The target is an Hpt domain-containing protein from Ideonella.

Target sequence: MRTEALAVLRSLDPAGGSMFVLRVLKTYLGSLDRYLPEILAARGRGDAAALRMVVHSLKSSSLQIGAEPFGQLCAEIERELVALGLDSPGMDQRLATLAVDAQGVRRRVEWTLAEEAAR

Starting nanobody, numbered sequentially along the chain: EVQLVESGGGLVQAGGSLRLFCAASGFTDDDYLTAWLRQAPGKRREWVALIWPDGRTDYADSVKDRFTISRDNAKNTVSLQMNSLKPEDTAIYFCARGDGDYKLLWGQGTQVTVSS

Modelled complex:
Amino acid sequence: MRTEALAVLRSLDPAGGSMFVLRVLKTYLGSLDRYLPEILAARGRGDAAALRMVVHSLKSSSLQIGAEPFGQLCAEIERELVALGLDSPGMDQRLATLAVDAQGVRRRVEWTLAEEAAR
Amino acid sequence: EVQLVESGGGLVQAGGSLRLFCAASGFTDDDYLTAWLRQAPGKRREWVALIWPDGRTDYADSVKDRFTISRDNAKNTVSLQMNSLKPEDTAIYFCARGDGDYKLLWGQGTQVTVSS
């Protein structure tokens, strides 16, 4: 994860500790748990608008914490959904990649949480 | 040019309420975390409330259940409703927002004074 993003979040903690960063990272893990199932559900319903909203939220949250490769994948998928909807070529493959990459991001965030808590 | 402007501060009696506003202009993307912070005289700046792009919120324990952060996308503003105010809430209140370059943008602050 980008160290610049974590440094910005730490700057909001008045004691110089990690309490704000920990809250933000824990909230992000909750977002993954909530939004990944909704991606599958929205795709199964054919609900492009719901899918766009979830992918948009993941993009924004991921970039804010410095999960930049995952955030960029979300941004690409969002642009494709806006332009072409669910019929965009390769959309199912893109969503499968997103689901796999999200597990890697989860592990990275969990590791970062443990490291930050030990500071 | 990107700007954040706080407003709504003032003098209020203990137990009273105020609503603060943070107006953003010049931003090309509304997708970043927004926070309210405060700095009391002689104290370090502390975070008070935050709102994520997806609308999820969090609060410092000292203001939980008394303060509510909300967003009005039509007006491009974030507000902080402050109820049951205490003298300890006296501070300069700032809004801060992320930008696309991992920097925080700050407003100039608005004074809130709670008299006993």

Every structure and outcome here is a computed prediction, and none has been confirmed by experiment.

## Position 56

What happens if we change the binder's arginine 56 to phenylalanine?

Result: By the model, this mutant is more likely to bind than the start, and it becomes the baseline. In CDR2, Arg56 lies against the target's Thr27 and Arg34, bringing two positive charges together. Phe56 keeps the Thr27 contact without the charge, so relief of repulsion is the likely benefit.

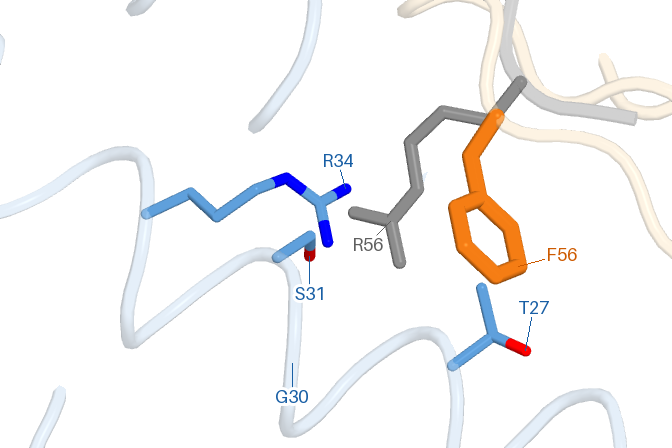
Arginine 56 to phenylalanine near Thr27 and Arg34, with the old side chain gray, the new one orange and target residues blue. Here and below, any dashes link polar atoms that lie close in one sampled model; the text counts only contacts that most of the models share.

## Position 52

Suppose we change tryptophan 52 to leucine, also in CDR2?

Result: Predicted binding becomes less likely, so the baseline stays. Trp52 spans the target's Val24, Thr27 and Ser61, whereas leucine reaches only Val24. The binder's Asp54 also loses its hydrogen bond to target Tyr35. With these neighbors, the large ring seems to help seat the loop.

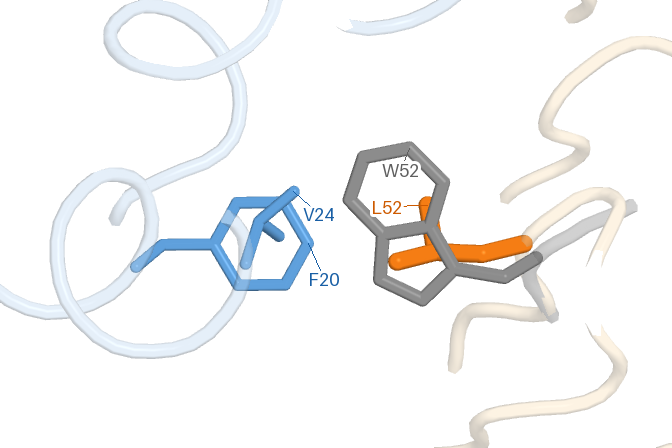
Tryptophan 52 to leucine near target Phe20 and Val24, with the old binder laid onto the new pose.

## Position 102

In CDR3, what does changing tyrosine 102 to glutamine do?

Result: The model finds binding about as likely, and Tyr102 stays. Glutamine gives up contact with the target's Arg2 and Glu4 but still touches Ala5 and hydrogen-bonds to Glu68. The ring's extra reach apparently counts for little.

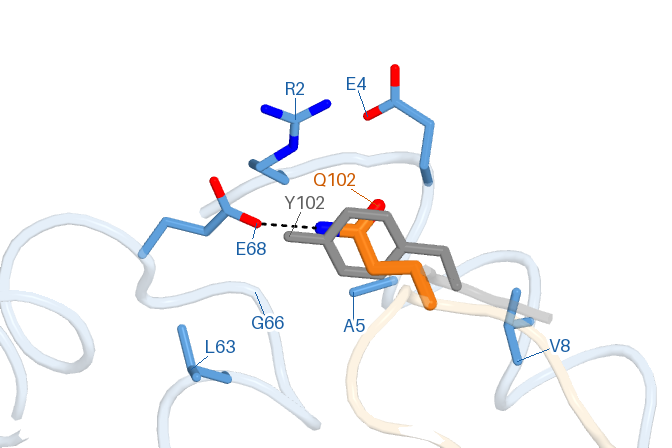
Tyrosine 102 to glutamine among target Arg2, Glu4, Ala5 and Glu68.

## Positions 58 and 98

What if we pair aspartate 58 to asparagine with glycine 98 to tryptophan?

Result: This mutant is far less likely to bind, by the model, and is dropped. No reliable complex is predicted, so we can reason only from the baseline. There, Asp58 in CDR2 forms a salt bridge with target Arg23, which neutral asparagine cannot do. Gly98 in CDR3 grazes target Gln64, and tryptophan may not fit. Either change could be responsible.

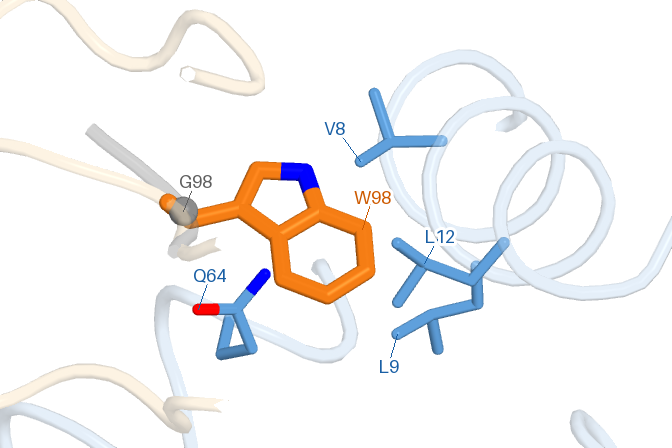
Glycine 98 to tryptophan near target Val8, Leu12 and Gln64, with the mutant laid onto the baseline's pose.

## Positions 31, 32, 56 and 102

Now take aspartate 31 to valine, tyrosine 32 to phenylalanine, phenylalanine 56 to tyrosine and tyrosine 102 to arginine. What follows?

Result: The predicted chance of binding hardly moves, and none is kept. In CDR1, Val31 adds a backbone hydrogen bond to target His56, and Phe32 settles against target Ser60. Arg102 forms a salt bridge with the target's Glu68 but sits near its positive Arg2, while the binder's Asp61 loses its bridge to Arg23. Gains and losses may cancel.

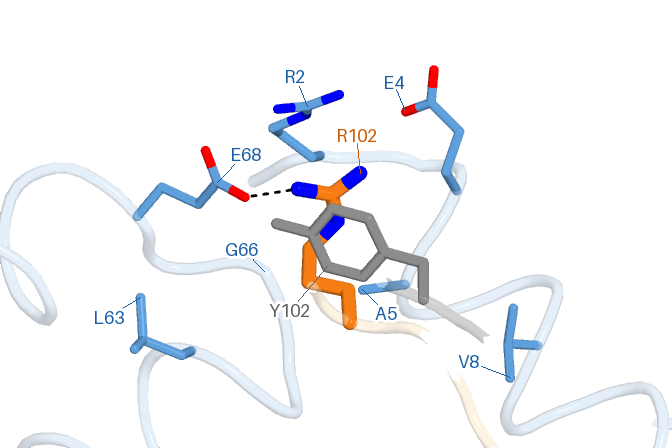
Tyrosine 102 to arginine near target Arg2, Ala5 and Glu68.

## Position 33

How does changing leucine 33 to serine in CDR1 affect things?

Result: By the model, binding is about equally likely, so Leu33 remains. Leucine rests on the target's Phe20 and Gln64, while serine leaves Phe20 and hydrogen-bonds to Gln64. A polar contact seems able to stand in for the packing.

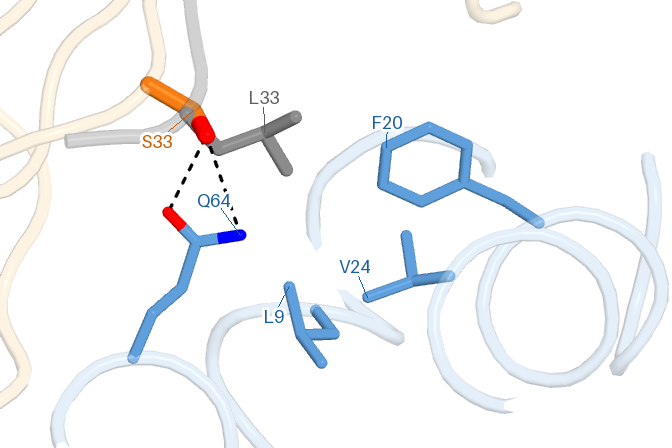
Leucine 33 to serine near target Phe20 and Gln64.

## Positions 32, 59, 98 and 104

What comes of tyrosine 32 to methionine, tyrosine 59 to tryptophan, glycine 98 to proline and leucine 104 to arginine together?

Result: The prediction stays level, and the baseline stands. Met32 lies against target Gln64, which Pro98 only brushes. Trp59 keeps a backbone hydrogen bond to target Arg23, a bond that needs no particular side chain. In CDR3, Arg104 trades leucine's contact with target Val8 for a hydrogen bond to Ser11 and still touches Leu12.

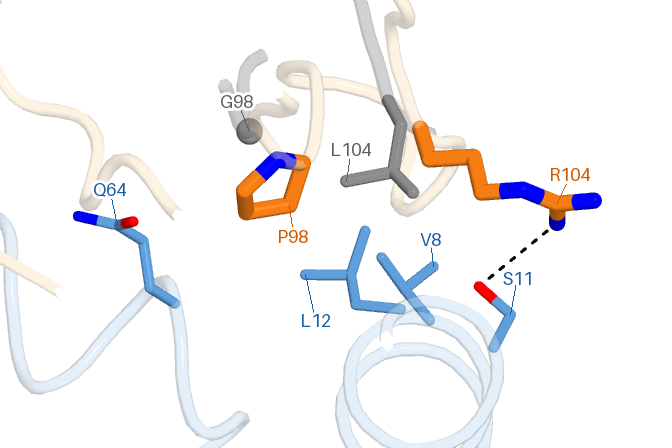
Leucine 104 to arginine and glycine 98 to proline near target Val8, Ser11, Leu12 and Gln64.

## Position 53

Does changing proline 53 to glutamine in CDR2 matter?

Result: The mutant is neither more nor less likely to bind, by the model, and is set aside. Proline only skims the target's Ser60, and glutamine only skims Ser57, so little is lost or gained.

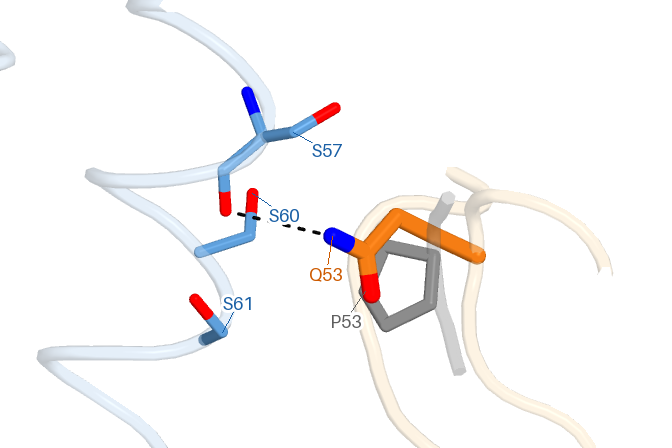
Proline 53 to glutamine near target Ser57, Ser60 and Ser61.

## A hydroxyl at position 56

What about phenylalanine 56 to tyrosine on its own?

Result: Modelled binding is essentially unchanged, and we keep Phe56. Both rings lie on target Thr27, and the added hydroxyl finds no partner on the target.

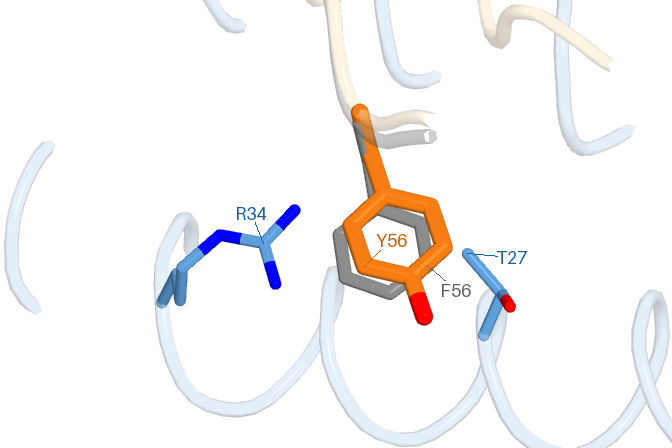
Phenylalanine 56 to tyrosine beside target Thr27 and Arg34.

## Positions 32, 50, 58 and 102

What if we combine tyrosine 32 to phenylalanine, leucine 50 to alanine, aspartate 58 to glycine and tyrosine 102 to arginine?

Result: Binding becomes far less likely in the model, and the mutant is discarded. It has no dependable predicted complex. Phe32 and Arg102 were tolerated in an earlier combination, so suspicion falls on CDR2, where Leu50 covers target Phe20 and Asp58 pairs with Arg23. Both mutants lacking Asp58 fare badly, though neither isolates it.

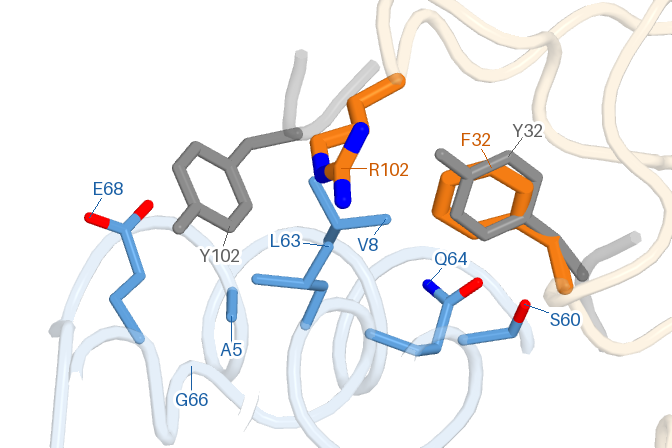
Tyrosine 102 to arginine and tyrosine 32 to phenylalanine near target Ser60, Gln64 and Glu68, with the mutant laid onto the baseline's pose.

## Positions 56 and 59

How do phenylalanine 56 to serine and tyrosine 59 to histidine fare?

Result: The model sees no real difference, so neither is adopted. Ser56 leaves target Thr27 and hydrogen-bonds to Arg34, while His59 retains the backbone bond to Arg23. This suggests that shedding the positive charge at 56 matters more than gaining a ring.

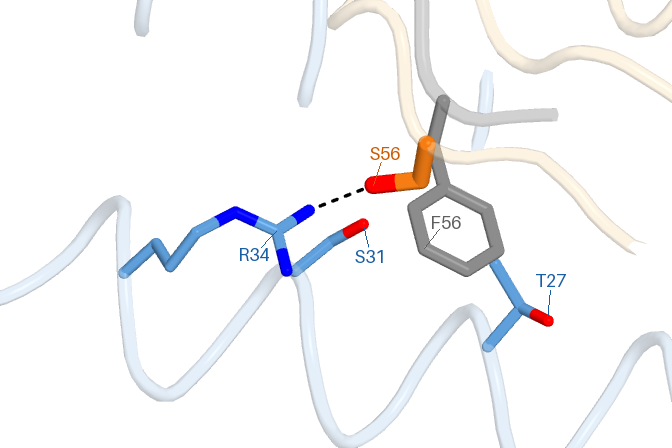
Phenylalanine 56 to serine near target Thr27, Ser31 and Arg34.

## Positions 33 and 102

What would you expect from leucine 33 to arginine with tyrosine 102 to isoleucine?

Result: This pair is far less likely to bind, by the model, and is rejected. No trustworthy arrangement emerges. Arginine would put a long, charged side chain where leucine meets target Phe20, and isoleucine cannot hydrogen-bond to target Glu68 as tyrosine does. We cannot separate the two effects.

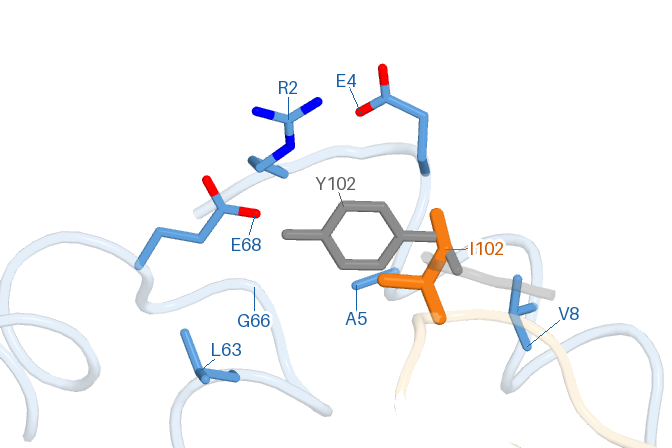
Tyrosine 102 to isoleucine near target Ala5, Val8 and Glu68.

## Positions 54 and 98

Consider aspartate 54 to methionine with glycine 98 to valine. Which way does it go?

Result: The model rates this mutant more likely to bind, making it the new baseline. In CDR2, Asp54 had a salt bridge to target Arg34 and a hydrogen bond to Tyr35. Methionine instead packs against Ser31, Tyr35, Ser57 and Ser61. Val98 reaches target Val8, and its backbone hydrogen-bonds to Gln64. Broader packing may outweigh the lost salt bridge, but neither change can be credited alone.

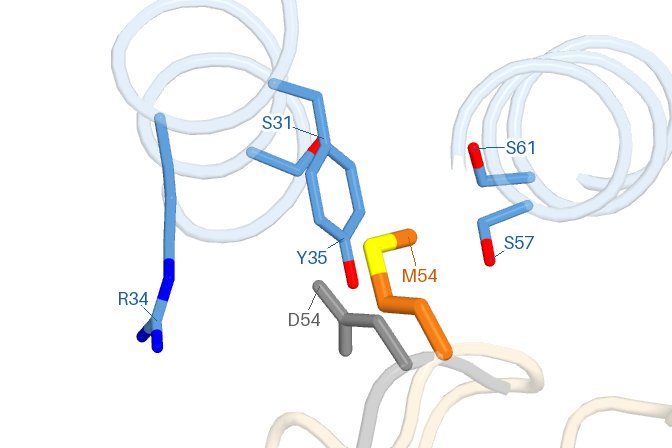
Aspartate 54 to methionine among target Ser31, Arg34, Tyr35, Ser57 and Ser61.

## Position 52 with Met54 and Val98

On this baseline, what does tryptophan 52 to leucine do?

Result: This time predicted binding becomes more likely, and Leu52 joins the baseline. Leucine keeps the target's Thr27 and Tyr28 while releasing Val24, Ser61 and Ile65. Meanwhile the binder's Leu33, Ala35 and Leu50 gain contact with Val24, Phe20 and Arg23, respectively. Perhaps, with Met54 and Val98 in place, a smaller residue lets its neighbors settle closer. The same change can have opposite effects in different surroundings.

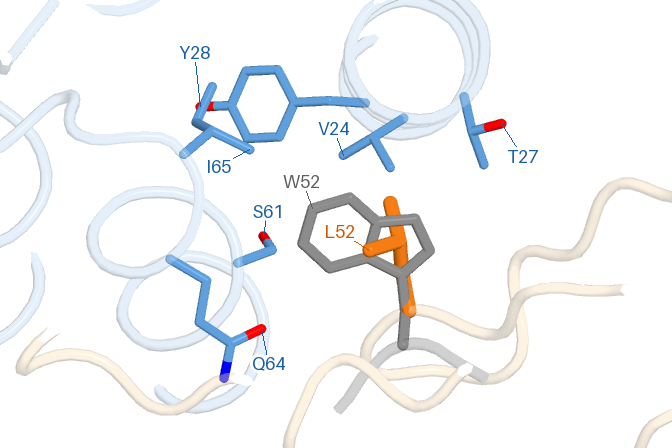
Tryptophan 52 to leucine near target Val24, Thr27, Tyr28 and Ile65.

## Positions 57, 99, 100 and 101

What happens with threonine 57 to alanine, aspartate 99 to asparagine, glycine 100 to leucine and aspartate 101 to serine?

Result: By the model, the mutant is far more likely to bind, and all four changes enter the baseline. In CDR3, Leu100 packs against the target's Ser60, Leu63 and Gln64, where glycine made little contact. Asn99 adds a backbone hydrogen bond to Gln64, and the binder's Asp31 gains bonds to His56 and Ser60. Ala57 still only grazes target Thr27, and Ser101 has no lasting contact. Leucine filling empty space is a plausible cause, but two negative charges also disappear, and no change is isolated.

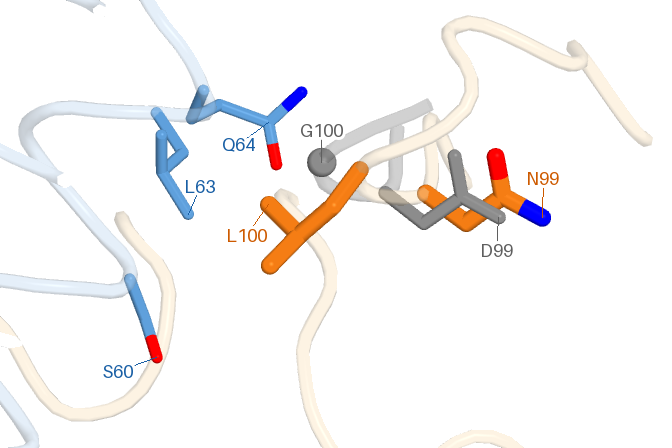
Glycine 100 to leucine and aspartate 99 to asparagine near target Ser60, Leu63 and Gln64.

## Position 99

And if we change asparagine 99 to serine?

Result: Binding is about as likely as before in the model, and Asn99 stays. The hydrogen bond to target Gln64 comes from the backbone, so serine makes it too.

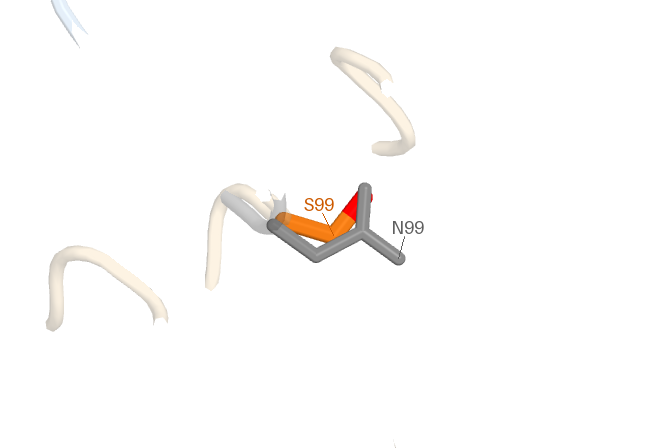
Asparagine 99 to serine, with no target residue close enough to be drawn.

## The final design

The best design carries Leu52, Met54, Phe56, Ala57, Val98, Asn99, Leu100 and Ser101. The model is confident of its interface and rates it far more likely to bind than the start.

Final sequence: EVQLVESGGGLVQAGGSLRLFCAASGFTDDDYLTAWLRQAPGKRREWVALILPMGFADYADSVKDRFTISRDNAKNTVSLQMNSLKPEDTAIYFCARVNLSYKLLWGQGTQVTVSS

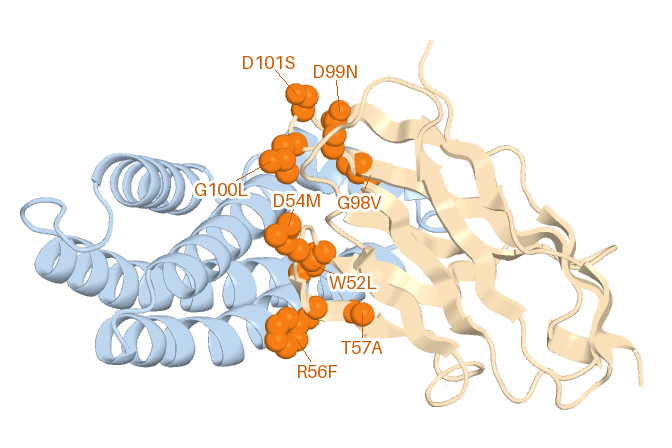
The whole final complex, with the target pale blue, the binder pale orange and the side chains that differ from the start as orange spheres.

## What this target wants

The predictions favor hydrophobic packing against the target's helices. The binder's Leu33, Trp47 and Leu50 gather around target Phe20. Leu52 meets Thr27 and Tyr28, though the preferred size there depends on its neighbors. Met54 beside target Ser57, Val98 on Val8 and Leu100 on Ser60, Leu63 and Gln64 all belong to favored combinations.

They also favor keeping an acid at binder position 58 opposite target Arg23, and an uncharged residue at 56 beside Arg34. Binder positions 59 and 99 bond through the backbone and tolerate the substitutions tried, and 102 accepts side chains that can bond to target Glu68.

The predictions argue against arginine at 56. On the weaker evidence of combined changes, they also argue against removing Asp58, shrinking Leu50, or placing tryptophan at 98, arginine at 33 or isoleucine at 102.